The binder covered a largely helical surface of the TubC N-terminal docking domain-containing protein from Planctomycetota, where aromatic and aliphatic side chains lay beside acidic and polar ones. All structures and binding effects here were computed predictions, not measurements.

Target sequence: MNNIQKLIHTIQYLGYRVLLEGDKIKLKFIGKDDPPKEASTIINEVKQNKDMVIEYLRNISQMDEIFQQAVNKINEGYPDLTIRYISKTFPKLYKKALIDEDKINTLWNEGKDVKAFEKAVNEWRKTQMKFIKLFHAKKNIDDKKDKEYNPSNRKPDPCQGLGKEEKEHGTV

Starting 81-residue minibinder: MSKKTRERLILVRKVLKQIPDSPEYEPLRKAFEELEEAIEKYGDKLTKENLEEIFEKYAPYLIAVQRIKLKRTIKRLLQIS

The two are predicted to dock like this:
Amino acid sequence: MNNIQKLIHTIQYLGYRVLLEGDKIKLKFIGKDDPPKEASTIINEVKQNKDMVIEYLRNISQMDEIFQQAVNKINEGYPDLTIRYISKTFPKLYKKALIDEDKINTLWNEGKDVKAFEKAVNEWRKTQMKFIKLFHAKKNIDDKKDKEYNPSNRKPDPCQGLGKEEKEHGTV
Amino acid sequence: MSKKTRERLILVRKVLKQIPDSPEYEPLRKAFEELEEAIEKYGDKLTKENLEEIFEKYAPYLIAVQRIKLKRTIKRLLQIS
Repeated sequence: MNNIQKLIHTIQYLGYRVLLEGDKIKLKFIGKDDPPKEASTIINEVKQNKDMVIEYLRNISQMDEIFQQAVNKINEGYPDLTIRYISKTFPKLYKKALIDEDKINTLWNEGKDVKAFEKAVNEWRKTQMKFIKLFHAKKNIDDKKDKEYNPSNRKPDPCQGLGKEEKEHGTV
Repeated sequence: MSKKTRERLILVRKVLKQIPDSPEYEPLRKAFEELEEAIEKYGDKLTKENLEEIFEKYAPYLIAVQRIKLKRTIKRLLQIS
């Protein structure tokens, strides 16, 4: 973890939200108690490294947007897709996906090279689109087998639908 | 409890609060619950191998964006010192 990343994680751990408004860094305490004593030291370090903190926050914002756009493109092509059914069926492509995802996370955590991050996300998106095509082809084959072998009395557990979003949780 | 372990627990528990309570997120929630348990169990003796075992256990049941979230969190946990 680089020094700037450590500063951001530490101030967030101490209960602060870090916001970037133009050329200003905003630190909002969002805890219920008083701010911890050690917060003043960390706030001063953020101020002393203002330009590097701003650059880091801008890079992360661009990376977040790049990743969100890649996810949006996948969903536009294949809505309602689940891609969890790939490790056992397509192990070579699954291993490639894990390598791509590790590279994305390494570059994301560094928060420096937006161009390399975008390239890594684009490679990941291409791998996901390939998985989606293969998943649909495999699903069509499996659906034919299920129609020939249909346990008509099997119902979903009635409680499975009760796990719907009744709780007010933020998006993961 | 050490500062390192407390910071790790706070990170994992924050993510746990954000995971929706729905069936498609169940494997992700279980993965984060195991992260919390491992942090509590091992404390400062928590290893990279402890966390990677949890990732490998749950990765086949996660959609791609969930795998990225889990791995990103594991990398952050390892960087807390």

Each design was built on, and compared with, the best so far, the incumbent. Changes always refer to the binder.

## Design 1

Predicted affinity for the lysine 69 to isoleucine variant went down. Lys69, in helix 4, had rested against the target's terminal Val172. A branched hydrophobe might seem a natural partner for valine, but the variant could not be placed reliably, leaving the loss unexplained.

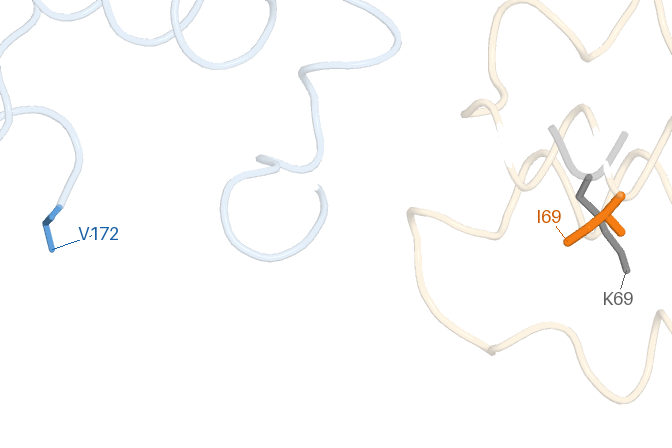
Lysine 69 to isoleucine near target Val172, with the old side chain gray, the new one orange and the target blue. Throughout, dashed lines are the polar contacts of just the one model drawn; the text counts only contacts that most of the models share.

## Design 2

So, glutamine 18 to glutamate, arginine 72 to lysine and glutamine 79 to glutamate versus the incumbent: predicted binding was weaker. In helix 4, Arg72 had lain against target Asn105 and Trp108, and Gln79 against target Met1, while Gln18 was peripheral. With no dependable pose, the shorter cation and the added acids could not be judged separately.

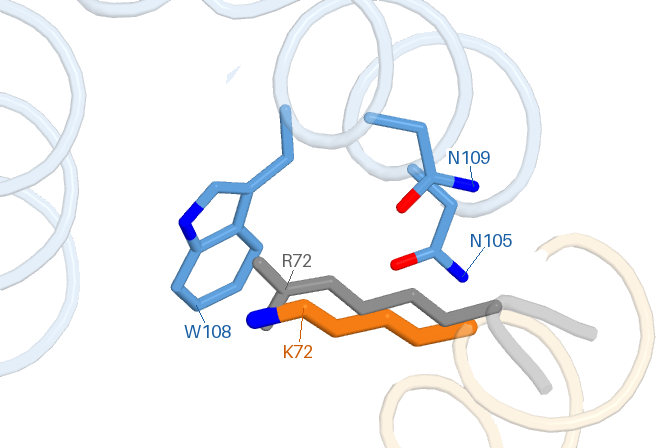
Arginine 72 to lysine beside target Asn105, Trp108 and Asn109.

## Design 3

With lysine 17 to glutamate, isoleucine 19 to alanine, isoleucine 63 to methionine and alanine 64 to leucine, the binder was expected to bind far less strongly. Ile63 had met target Ile83, and Ala64 target Trp124; the other two made little contact. Leucine may have crowded the tryptophan, though the pose was uncertain and no change was isolated.

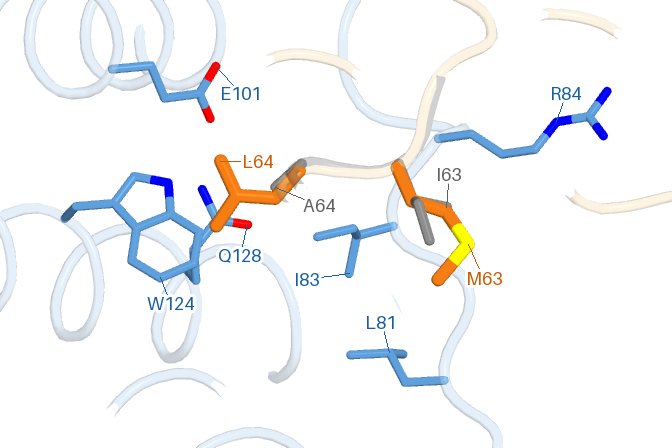
Alanine 64 to leucine and isoleucine 63 to methionine, overlaid on the earlier pose near target Ile83 and Trp124.

## Design 4

For phenylalanine 55 to leucine, the computed verdict was strongly detrimental. Phe55, in helix 3, had leaned on target Leu98. No reliable complex emerged, but the smaller side chain may have weakened that contact or the binder's own packing.

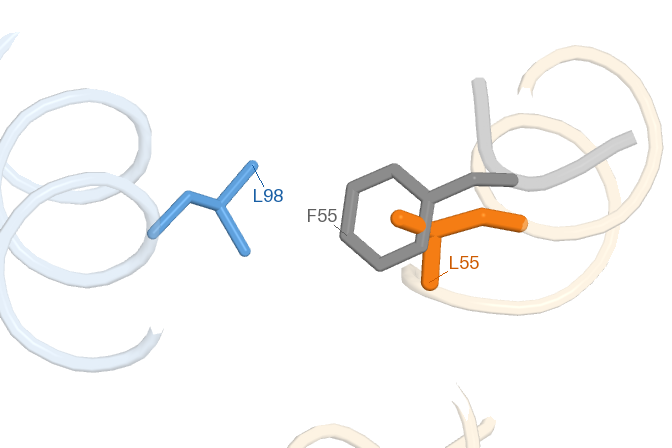
Phenylalanine 55 to leucine next to target Leu98.

## Design 5

Basically, arginine 72 to phenylalanine pushed predicted binding sharply downward, and left the docking unresolved. Arginine had offered target Trp108 and Asn105 a flexible chain with a polar tip. A rigid, nonpolar ring probably suited that partly polar site poorly.

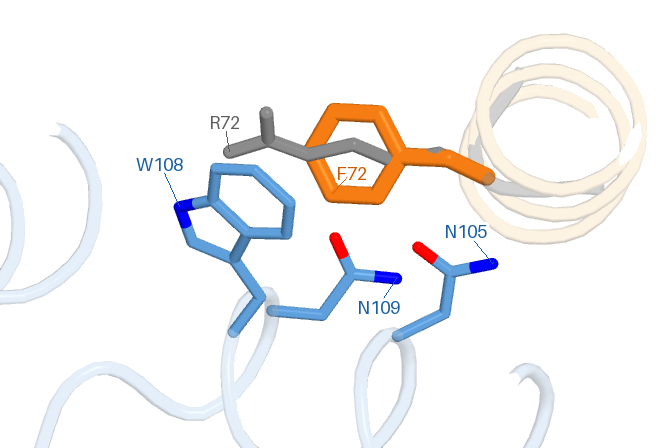
Arginine 72 to phenylalanine, overlaid on the earlier pose near target Asn105 and Trp108.

## Design 6

Predicted affinity fell steeply with isoleucine 19 to valine, aspartate 21 to threonine, alanine 59 to valine and arginine 67 to asparagine. Only Arg67, in helix 4, had made substantial contacts, lying on target Tyr94 and forming a salt bridge with target Glu101. Short, neutral asparagine cannot replace that bridge, making it a suspect, although the variant's placement was uncertain.

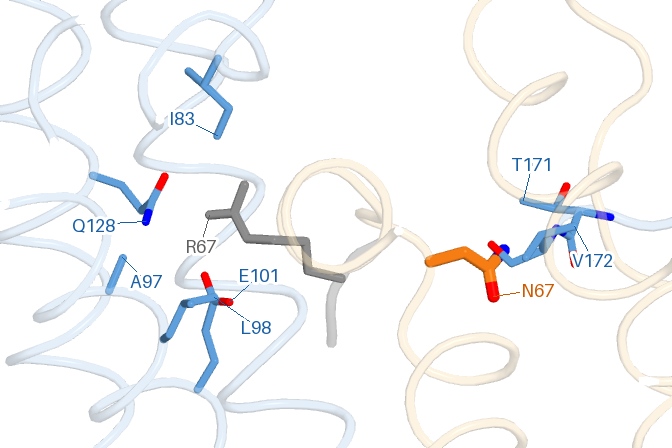
Arginine 67 to asparagine, overlaid on the earlier pose near target Leu98 and Glu101.

## Design 7

Against the incumbent, arginine 6 to serine, proline 60 to histidine, arginine 72 to proline and isoleucine 80 to glutamine gave much weaker modelled binding. Arg6 had grazed target Tyr13, Pro60 had brushed target Ser87 and Tyr94, and Ile80 had no steady partner. There was no trustworthy pose, but proline at 72 could have disrupted helix 4 where it met target Trp108.

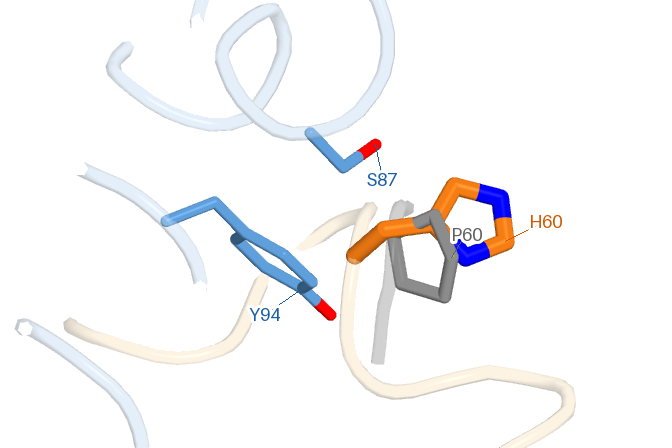
Proline 60 to histidine, overlaid on the earlier pose near target Ser87 and Tyr94.

## Design 8

The variant with isoleucine 19 to glycine, valine 65 to isoleucine and lysine 71 to aspartate was predicted to bind far less strongly. Ile19 had been marginal, Val65 had nestled against target Val71, and Lys71 had just reached target Asp102. Crowding at 65 or repulsion between aspartates could have contributed, but no convincing complex was available to check.

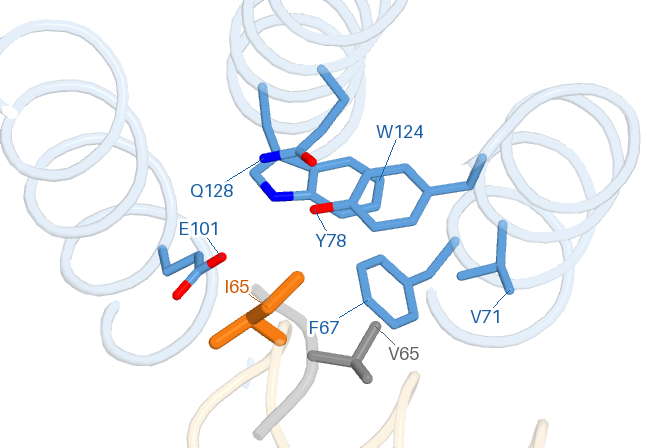
Valine 65 to isoleucine among target Phe67, Val71 and Trp124.

## Design 9

Leucine 28 to asparagine, alanine 59 to proline and alanine 64 to serine were together computed to be highly detrimental, with no settled pose. Leu28 had made no steady target contact and Ala59 very little. Proline may have distorted helix 3, or the serine hydroxyl may have fitted poorly where alanine had met target Trp124.

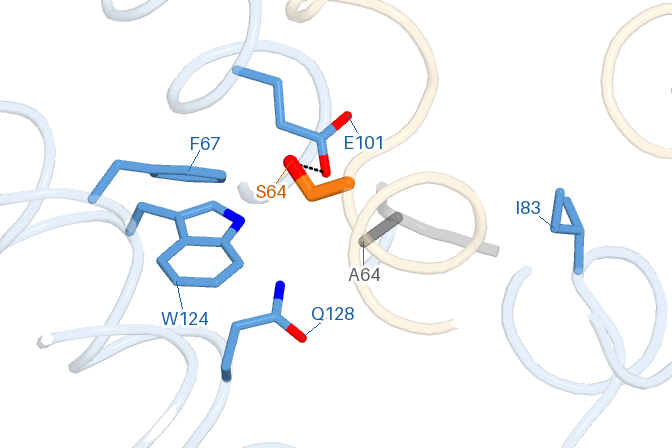
Alanine 64 to serine near target Phe67, Glu101 and Trp124.

## Design 10

Tyrosine 25 to arginine drove predicted binding a long way down. Tyr25, in helix 2, had no steady target partner and the variant docked unreliably, so contacts offered no explanation. The ring may have supported the binder's fold.

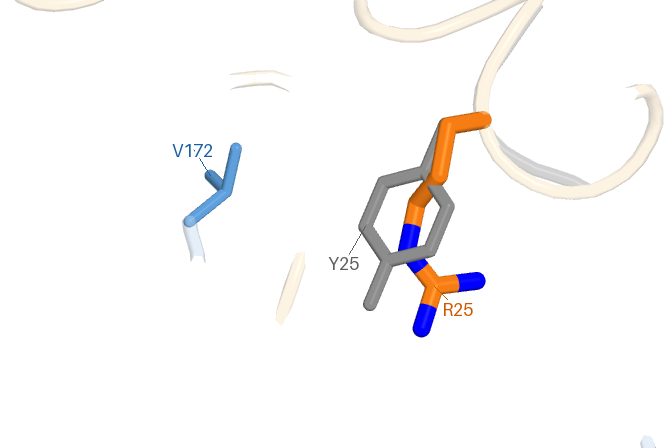
Tyrosine 25 to arginine, overlaid on the earlier pose near target Val172.

## Design 11

Expected affinity dropped heavily with arginine 6 to proline, lysine 17 to tryptophan, arginine 67 to glutamate and isoleucine 68 to valine. The first two were peripheral, but Ile68 had packed against target Phe67, Glu101 and Trp124. Valine would fill less of that space, and glutamate at 67 could repel target Glu101. Both remained inferences, as the pose was unclear.

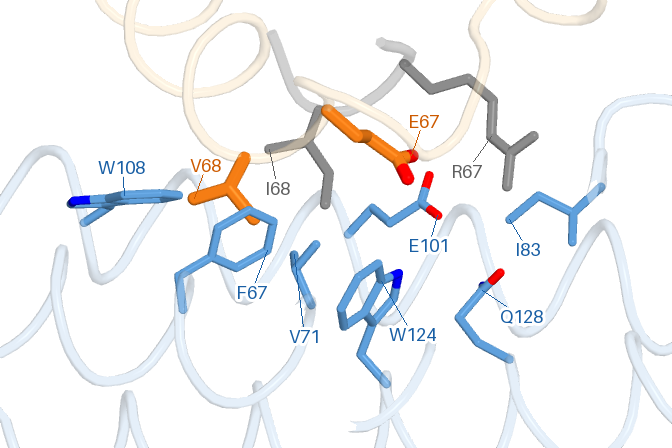
Isoleucine 68 to valine and arginine 67 to glutamate, overlaid on the earlier pose near target Phe67, Glu101 and Trp124.

## Design 12

So, alanine 59 to tyrosine versus the incumbent: predicted binding was much weaker. Ala59, in helix 3, had only skimmed target Tyr94, and the variant found no credible placement. Together with the valine and proline designs, this suggested little tolerance for anything bulkier than alanine.

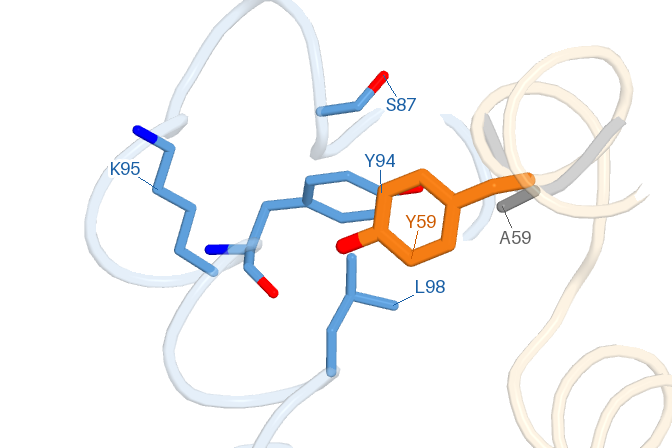
Alanine 59 to tyrosine, overlaid on the earlier pose near target Tyr94 and Leu98.

## Design 13

The leucine 11 to alanine variant was predicted to bind more strongly, and became the incumbent. Neither side chain at this helix 1 position steadily touched the target. Elsewhere, binder Arg67 gained contact with target Leu98, while binder Ile10 left target Tyr13. The benefit was presumably indirect, perhaps from helix 1 settling differently.

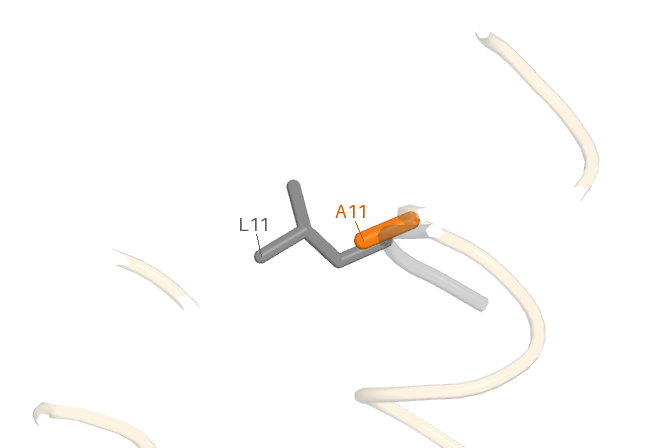
Leucine 11 to alanine, with no target residue close enough to draw.

## Design 14

For lysine 3 to glutamate, glutamate 7 to methionine and isoleucine 63 to threonine, the computed verdict was beneficial, and all three were carried forward. Met7 kept its predecessor's contact with target Tyr13, plausibly giving the ring a better nonpolar partner. Thr63, in the loop before helix 4, traded packing on target Ile83 for a light touch on target Leu81. Glu3 sat near the like-charged target Glu38, so not every change necessarily helped.

The pose also shifted. Binder Ala11 reached target Tyr13, Lys71 formed a salt bridge with target Asp102, and Arg76 hydrogen-bonded to target His9, while Gln79 left target Met1.

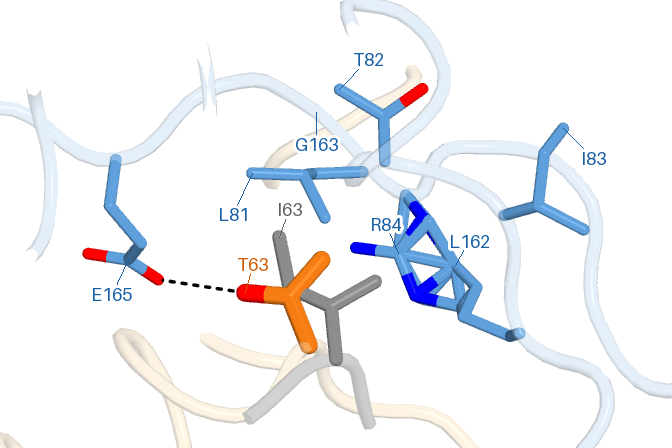
Isoleucine 63 to threonine near target Leu81, Ile83 and Arg84.

## Design 15

Together, lysine 14 to glutamine, alanine 64 to glycine, arginine 72 to glutamine and lysine 75 to histidine pushed predicted binding upward, making a new incumbent. Gln14 grazed target Tyr13, Gly64 eased away from target Trp124, and Gln72 still lay on target Trp108, so that contact needed no positive charge. His75 exchanged lysine's salt bridge with target Asp102 for a hydrogen bond to target Gln5 and packing on target Asn109.

Binder Gln79 regained target Met1, but Phe55 left target Leu98 and the Ile68 backbone lost its hydrogen bond to target Asn105. Helix 4 may have seated better overall, though no single change could be credited.

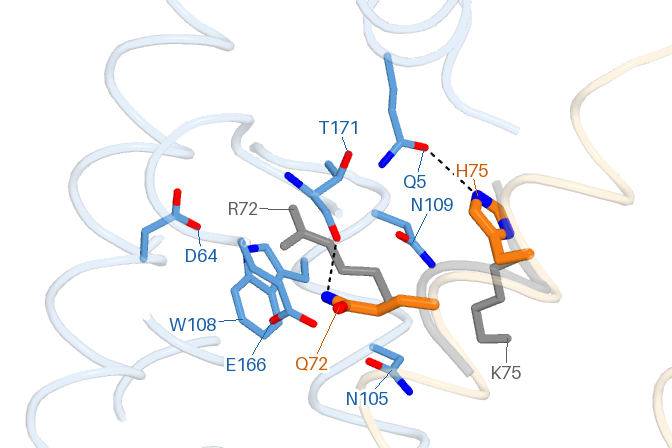
Arginine 72 to glutamine and lysine 75 to histidine near target Gln5, Trp108 and Asn109.

## Design 16

Predicted affinity plunged with tyrosine 25 to valine, leucine 28 to valine, glycine 64 to arginine and arginine 67 to histidine. Tyr25 and Leu28 had by now been packing on target Leu162; Val25 met target Cys159 instead, and Val28 had no steady partner. Arg64 reached target Ile86 and hydrogen-bonded to target Gln128. His67 moved from target Tyr94 to Ile83, keeping a hydrogen bond to target Glu101 but no salt bridge.

The binder shifted, gaining backbone hydrogen bonds to target Ile83 and Arg84 while losing contacts from Met7 to target Tyr13, Ile68 to target Trp124, and His75 to target Gln5. The new bonds apparently did not repay those losses.

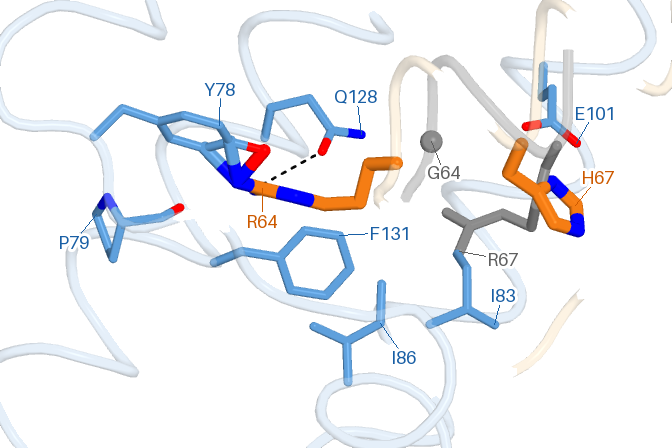
Glycine 64 to arginine and arginine 67 to histidine near target Ile83, Ile86, Glu101 and Gln128.

## What the target favored

Design 15 was the overall best, with a confidently modelled interface and far better predicted binding than the start. It kept the changes from designs 13, 14 and 15.

Final sequence: MSEKTRMRLIAVRQVLKQIPDSPEYEPLRKAFEELEEAIEKYGDKLTKENLEEIFEKYAPYLTGVQRIKLKQTIHRLLQIS

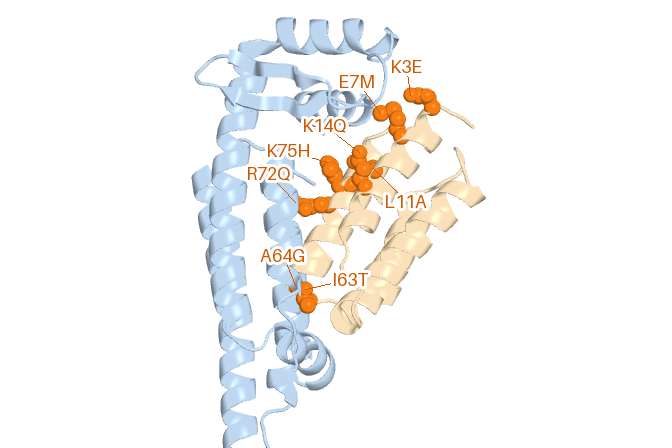
The final complex, with the target pale blue, the binder pale orange and the changed side chains as orange spheres.

The predictions favored an interface carried by helix 4. Aliphatic Val65 and Ile68 covered target Phe67 and Trp124, flanked by positive Arg67 and Lys71 pairing with target Glu101 and Asp102. Further along, polar side chains suited the surface: Gln72 on target Trp108, His75 and Gln79 bonding to target Gln5, and Arg76 on target His9. Nonpolar Met7, Ala11 and Ile80 gathered around target Tyr13, while Tyr25 and Leu28 met target Leu162.

They also favored keeping positions 59 and 64 very small and retaining Phe55 and Lys69. The clearest changes to avoid, each tested alone, were arginine at 25, leucine at 55, tyrosine at 59, isoleucine at 69 and phenylalanine at 72. Helix prolines and loss of positive charge at 67 or 71 were disfavored too, though only ever in combination with other changes.